The target was a 2'-5' RNA ligase from Pseudonocardia. Its binding site was a cleft with a floor of strands, bordered by loops carrying aromatic and acidic residues. The binder was a 65-residue minibinder with a helical body and a C-terminal loop. All structures and binding outcomes here were predictions, with no measurements behind them.

Target sequence: MEPTLSAVVVPVPEAEPRVGALRAESDPSAALGVPAHVTIMFPFLPPARLDDGARAALGAVLAGAPAFDVAFERVAWFDEDVVWWAPEPADPFVALTRAVSARFGLQPYEGVHGDDVTPHLTIAHWAPLPRLRAAAAEVAAGPPLRATVRSAVLMTGSREPGSWTTVAELPLGGG

Starting binder sequence: MTLEERAKKIMQIAKRILENHPGEIELKEELDRIIAMGYGEEGRQKAREVFRKLRDKFPDFFLFI

Predicted structure:
Amino acid sequence: MEPTLSAVVVPVPEAEPRVGALRAESDPSAALGVPAHVTIMFPFLPPARLDDGARAALGAVLAGAPAFDVAFERVAWFDEDVVWWAPEPADPFVALTRAVSARFGLQPYEGVHGDDVTPHLTIAHWAPLPRLRAAAAEVAAGPPLRATVRSAVLMTGSREPGSWTTVAELPLGGG
Amino acid sequence: MTLEERAKKIMQIAKRILENHPGEIELKEELDRIIAMGYGEEGRQKAREVFRKLRDKFPDFFLFI
Repeated sequence: MEPTLSAVVVPVPEAEPRVGALRAESDPSAALGVPAHVTIMFPFLPPARLDDGARAALGAVLAGAPAFDVAFERVAWFDEDVVWWAPEPADPFVALTRAVSARFGLQPYEGVHGDDVTPHLTIAHWAPLPRLRAAAAEVAAGPPLRATVRSAVLMTGSREPGSWTTVAELPLGGG
Repeated sequence: MTLEERAKKIMQIAKRILENHPGEIELKEELDRIIAMGYGEEGRQKAREVFRKLRDKFPDFFLFI
């Protein structure tokens, strides 16, 4: 199946032992093949428009931002629908989204969710509230997670299970 | 956020989604009826129901959240 969508995300492999099983159960993106991550831009360009020039331009945008340390400690919610792990500091992720948005003329979700950018690592999504509460409690009971963000990735895929793959690594600049 | 504020927010998102899909006449009329109803208990329930319909019909706006 040919990919129909693309995304720019920051994978957080250090989070997989803590959130992987929860995401497999209650995050639709996990079933599609997306690892634990913080989304920078979705949708990104249609896959047919991901030529060498577009990929080089994207790489240049990411290389213009410094690598940074992040901690995930606080569990937070969008309404009663999404439980997520909050990155601290959030601002470097916001800066990446804004930089990609400015270079390509894109907005997250084509602007339907408004102009605010709230970086987050989804733990559980669109599940019965008791399941979301249990997921939140499980993650909150464990220690904070620390990581260093040194790259983002460009992924392509579709709505088909397992369809999402990394097609480019996008290193950040020197810190 | 109050229950009314949550309903208003999801209805704003719903309206923006349908601006991208002008052929969805019945859903647009449903949104208008919910807005006219106001956000008491029934209106909030209707808002949540239509939001779920939009999520199911246009999942790209909710993927990766």

Each candidate was compared with its parent sequence, the best design up to that point. Changes always refer to binder residues.

R16L+N20W was predicted to impair binding severely. In the parent's first helix, R16 lay against target V112 and hydrogen-bonded to its backbone, while N20 only grazed target E110 and V112. The candidate could not be placed reliably, and the effects of the two changes could not be separated.

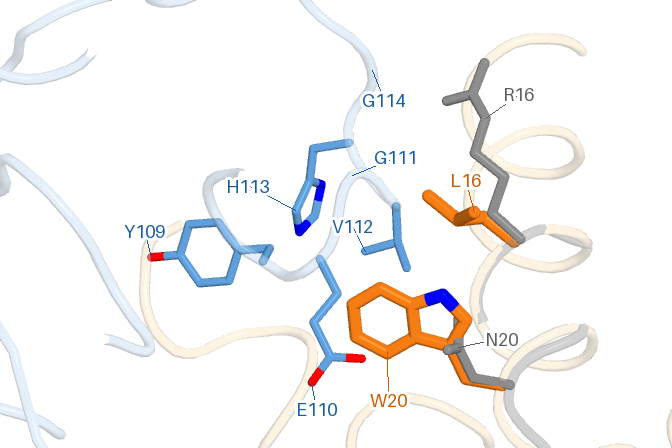
R16L+N20W laid onto the earlier pose near target E110 and V112, with old side chains gray, new ones orange and target residues blue. In every panel, a dashed line is a polar contact in that particular model; the text goes by what most predictions agree on, which may be fewer bonds.

Predicted affinity was lower for F64L+I65Q. At the binder's tail, F64 had filled a pocket formed by target A7, V9, V34, H37, F42 and W164, and I65 had touched target F78, V82, Y109 and H113. No dependable pose emerged, possibly because these largely nonpolar surfaces lost hydrophobic cover.

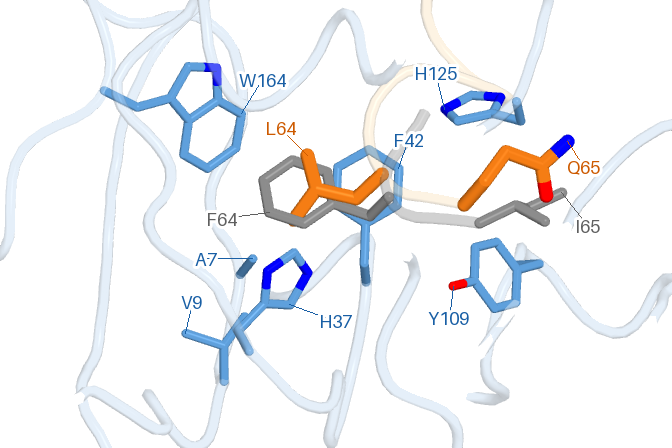
F64L+I65Q with target A7, V9, F42, Y109 and W164.

I65M was predicted to improve binding and entered the parent sequence. Methionine gave up target V82 but kept the other packing partners and the backbone hydrogen bonds to target Y109 and T122. Binder R55 and F62 gained hydrogen bonds to target H125, suggesting that an unbranched side chain let the tail settle better.

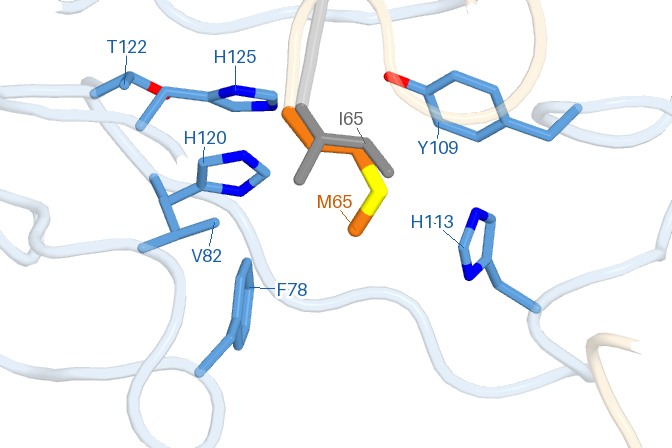
I65M with target F78, V82, Y109 and H113.

F64M left predicted affinity about the same and was not kept. Methionine packed against only V34 and F42 in the target pocket but preserved the backbone hydrogen bonds to target T39 and Y109. A flexible hydrophobic residue apparently could serve without reaching every wall.

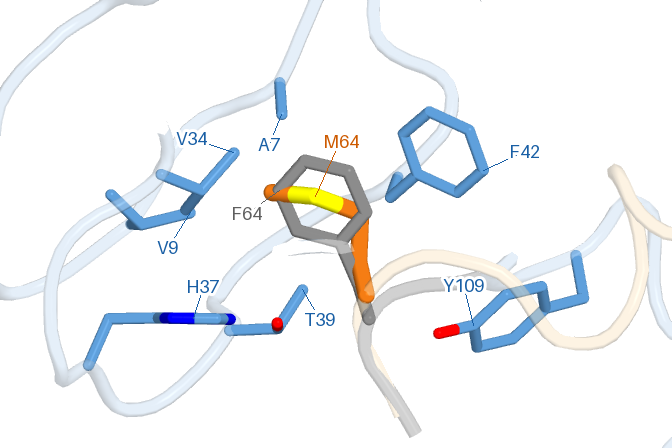
F64M with target V34, T39, F42 and Y109.

R55K+M65N was expected to hurt badly. Binder R55, in the third helix, had hydrogen-bonded to target H125 and leaned on W126, while binder M65 had rested among aromatic rings. The candidate had no reliable pose. A short, polar asparagine may have suited those rings poorly, though the lysine could also have contributed.

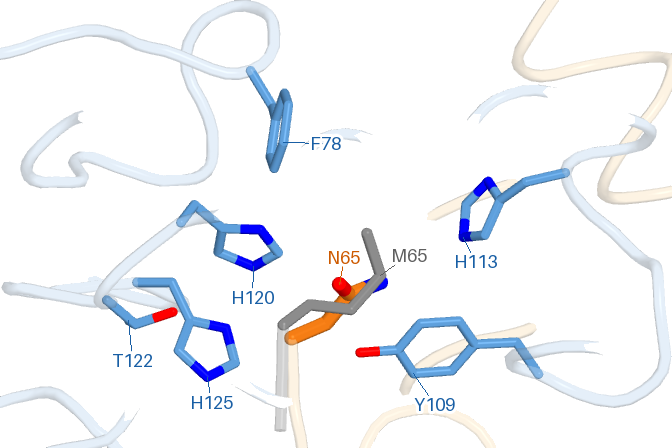
M65N with target F78, Y109 and H113.

With F62Q, predicted affinity was much lower. The parent's phenylalanine lay against target H113 and W126 and made a backbone hydrogen bond to H125, whereas glutamine scarcely reached H125 and W126. Binder F61 and L63 also lost backbone hydrogen bonds, so the ring probably helped position the surrounding loop.

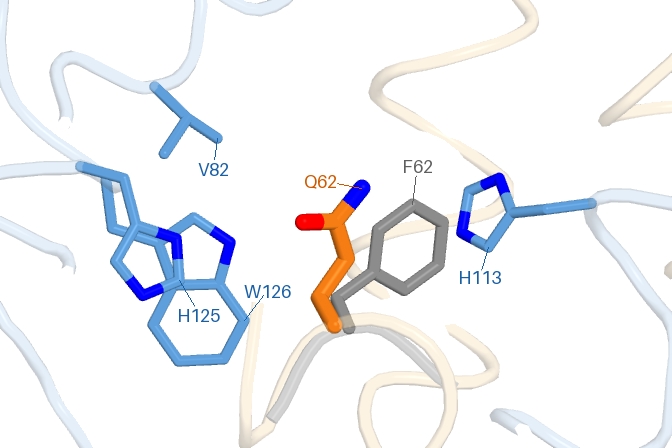
F62Q with target H113, H125 and W126.

R16Y+F51V was predicted to be tolerated, with no gain, and the parent stayed. In a shifted pose, tyrosine exchanged the hydrogen bond to target V112 for packing across Y109, E110 and V112. Binder V51 still touched target W126, as F51 had. The broader packing may have offset the missing bond.

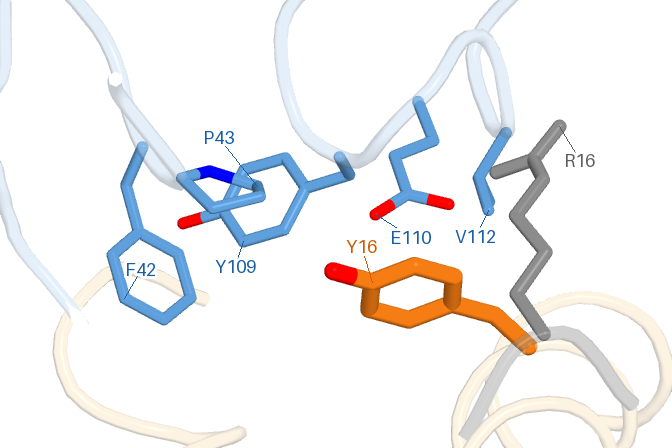
R16Y near target Y109, E110 and V112, with the old binder laid onto the new pose.

R16E was predicted to be highly damaging. No trustworthy pose was obtained. Glutamate cannot donate the hydrogen bond that arginine made to the backbone of target V112, and its negative charge may have been unwelcome near target E110.

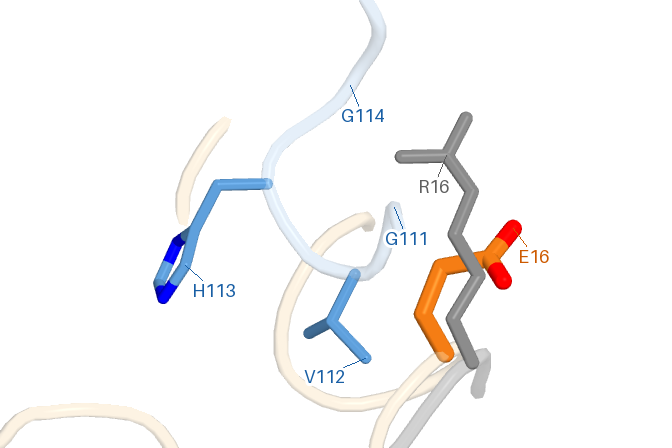
R16E with target G111, V112, H113 and G114.

R52M+D60Y made little difference to predicted affinity and was set aside. Binder position 52 lost steady contact with target W126. Position 60 traded a salt bridge with target R159 for packing against L5, F42, P43 and E110, plus a hydrogen bond to E110. These gains perhaps balanced the hydrogen bonds lost by binder R55, L63 and F64.

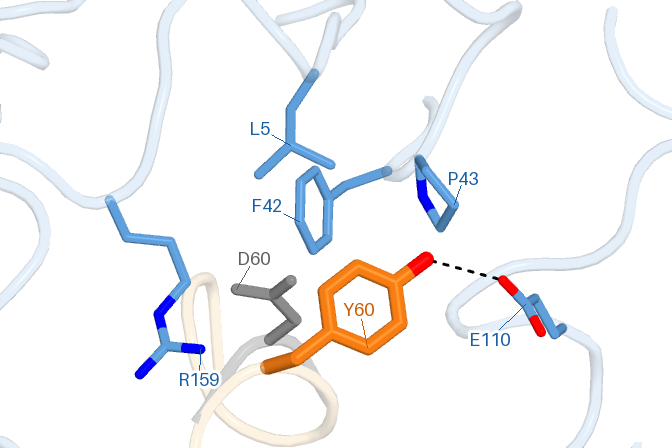
D60Y with target L5, F42, P43, E110 and R159.

A large drop in predicted affinity followed F64V. Valine still touched target H37, F42 and W164, but lost A7, V9, V34 and the backbone hydrogen bond to T39. Binder R16 and R55 lost hydrogen bonds too. Since methionine had been tolerated with sparse packing, valine's short, beta-branched shape was the likelier problem.

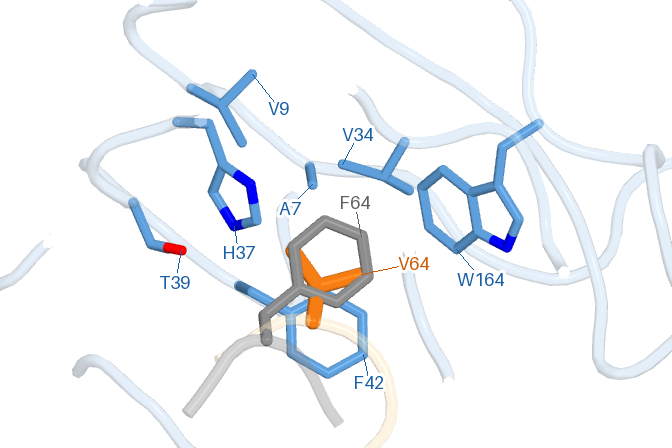
F64V with target A7, V9, H37, T39 and F42.

R16M was expected to hurt. Methionine stayed against target V112 but could not hydrogen-bond to its backbone, and nothing else changed at the interface. This suggested that arginine's charged tip was useful, and that methionine lacked the compensating contacts seen with tyrosine.

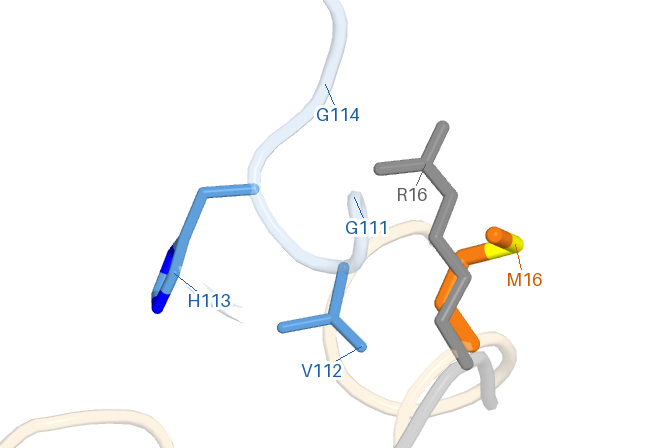
R16M beside target V112 and H113.

N20K was predicted to be advantageous and was carried forward. Where asparagine had hardly reached target E110 and V112, lysine packed against both, hydrogen-bonded to the E110 backbone and formed a salt bridge with its side chain. Added length and positive charge both plausibly suited this loop.

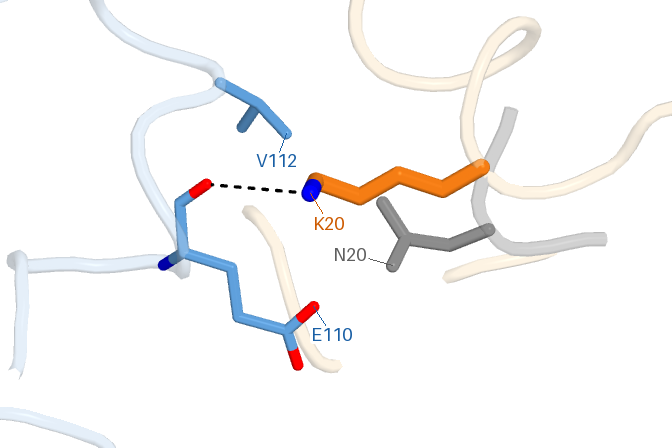
N20K with target E110 and V112.

R52M alone was predicted to be neutral and was not adopted. Methionine touched target W126 as arginine had, although binder R55 lost its hydrogen bond to target H125. The charge at binder position 52 therefore seemed dispensable.

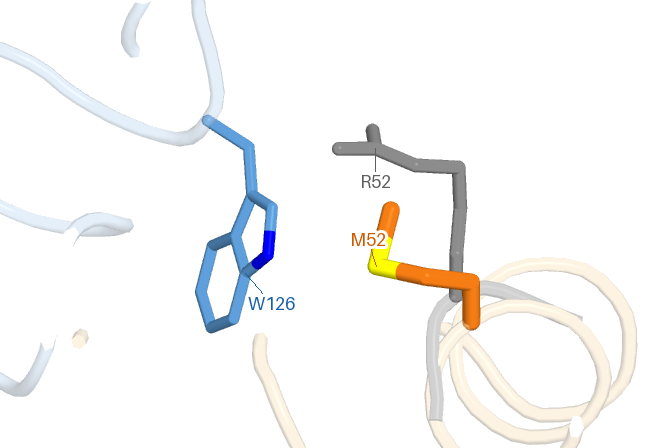
R52M with target W126.

I13N+P59D was predicted to impair binding. Asparagine replaced packing against target H113 with a hydrogen bond, and aspartate added a salt bridge to target R159, which proline had only touched. However, binder F61 and F62 lost their backbone hydrogen bonds to target H113 and H125. The new polar contacts apparently did not repay the disturbance to the tail.

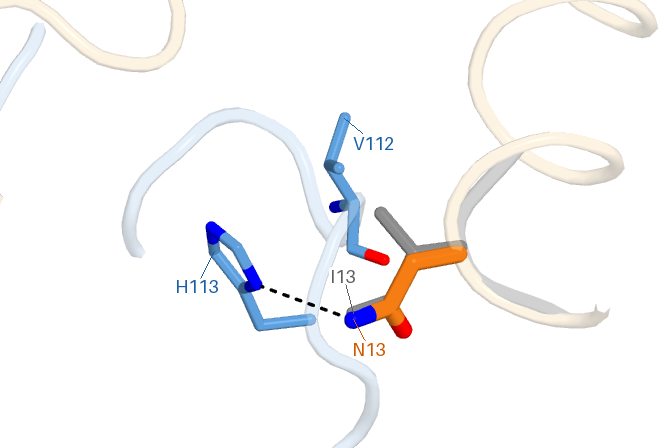
I13N with target V112 and H113.

Predicted affinity was higher with F51L+F61Y, which became the parent sequence. Leucine still touched target W126, and tyrosine kept the packing against target V112 and the backbone hydrogen bond to H113. Binder I10 and R44 gained packing against target D79, but binder K20 lost its salt bridge and E41 approached the like-charged target E80. The contacts did not clearly explain the gain, and neither change could be credited alone.

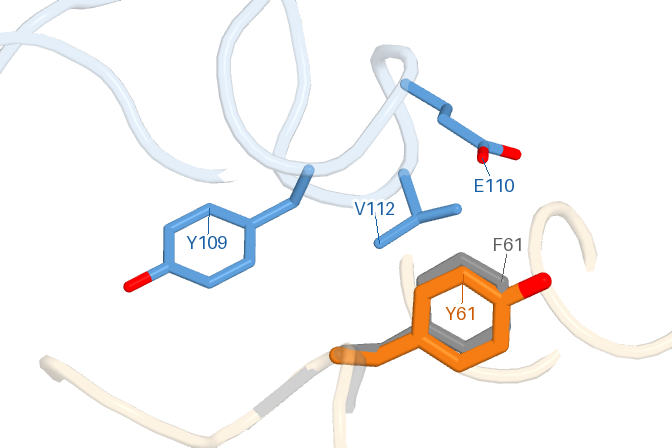
F61Y with target Y109, E110 and V112.

L51W+R52V was predicted to be damaging. Both positions remained against target W126, and the new tryptophan added a hydrogen bond to target D81. Binder I10 and R44 no longer packed against target D79, so the altered bulk may have changed how the helices sat.

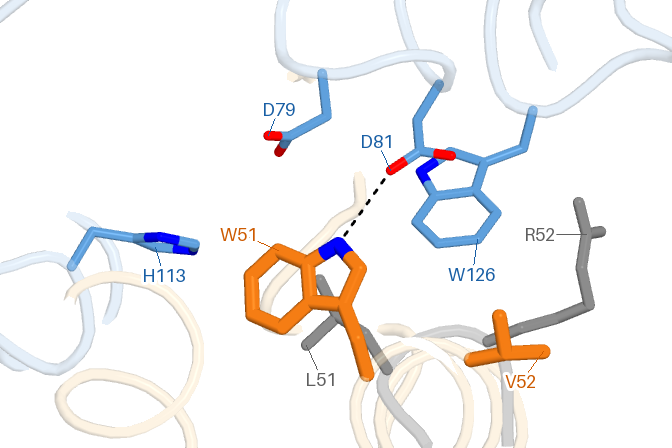
L51W+R52V with target D79, D81, H113 and W126.

L51K lowered predicted affinity. Lysine retained the contact with target W126 and formed a salt bridge with D81, but packing against target D79 was again lost. The cost of partly burying a charge may have outweighed the new ion pair.

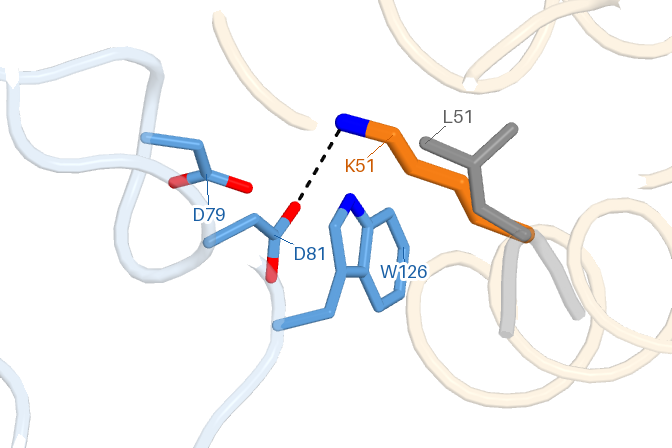
L51K with target D79, D81 and W126.

L51N+L63K was expected to hurt. Asparagine made only glancing contact with target D81 and W126. Binder L63 had nestled against target P28, S29, L32 and F42, whereas lysine lay among target F78, Y109, H113 and H120 and paired with D116, without the backbone hydrogen bond to Y109. Losing either leucine could have been responsible.

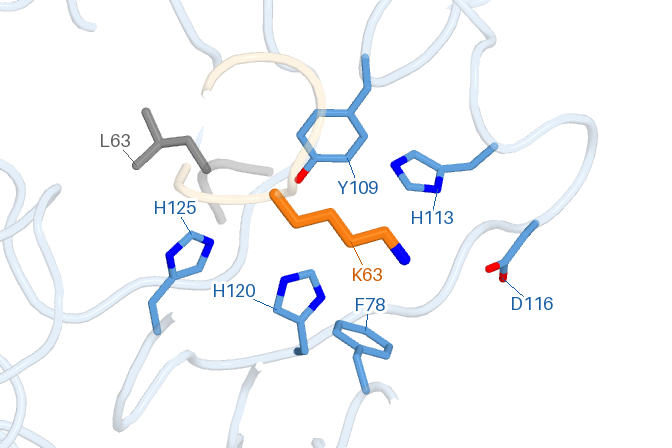
L63K near target F78, Y109, H113 and D116, with the old binder laid onto the new pose.

For F64Y, predicted affinity was far lower. Tyrosine lost target A7 and V9, its backbone bonded to target H120 instead of T39, and binder L63 lost its hydrogen bond to target Y109. Similar losses had been tolerated in other candidates, so the cause may have been the hydroxyl itself, added to a rigid ring in a mostly nonpolar pocket.

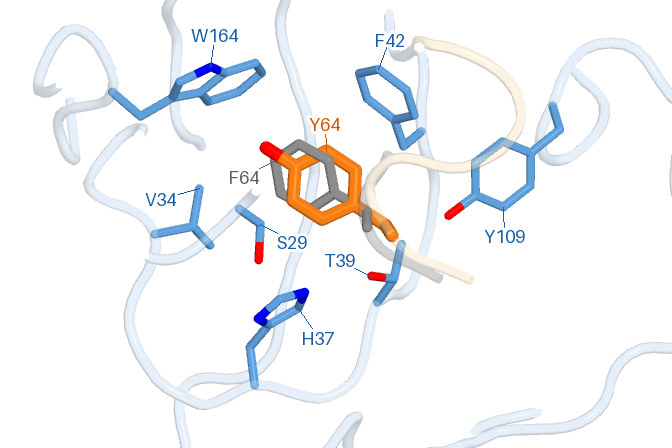
F64Y with target S29, V34, H37, T39, F42 and W164.

The best design was N20K+F51L+F61Y+I65M. Its predicted affinity was much higher than that of the starting binder, and its interface was modelled with confidence.

Final binder sequence: MTLEERAKKIMQIAKRILEKHPGEIELKEELDRIIAMGYGEEGRQKAREVLRKLRDKFPDYFLFM

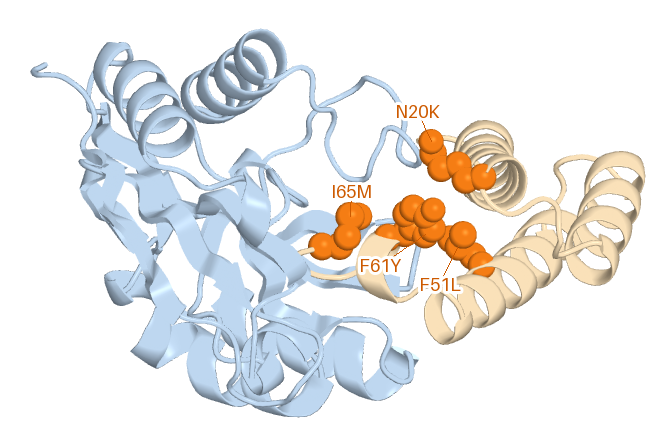
The final complex, with the target pale blue, the binder pale orange and side chains that differ from the start shown as orange spheres.

Overall, the predictions favored a hydrophobic binder tail at positions 61 to 65, with its backbone hydrogen-bonded to target T39, Y109, H113, T122 and H125. They preferred phenylalanine to glutamine at binder position 62, phenylalanine or methionine to valine or tyrosine at 64, and methionine to isoleucine at 65. Tyrosine at 61 and leucine at 63 belonged to the favored tail, though neither position was varied alone.

On the binder's helices, the predictions favored long, positive side chains at 16 and 20, reaching the backbone of target V112 and E110, and a moderately sized hydrophobic residue at 51 against target W126. They argued against glutamate or methionine at binder position 16, lysine at 51 and, from paired changes only, polar residues at 63 and 65. An extra salt bridge or hydrogen bond was generally not expected to help when it came at the cost of existing packing or the seating of the tail.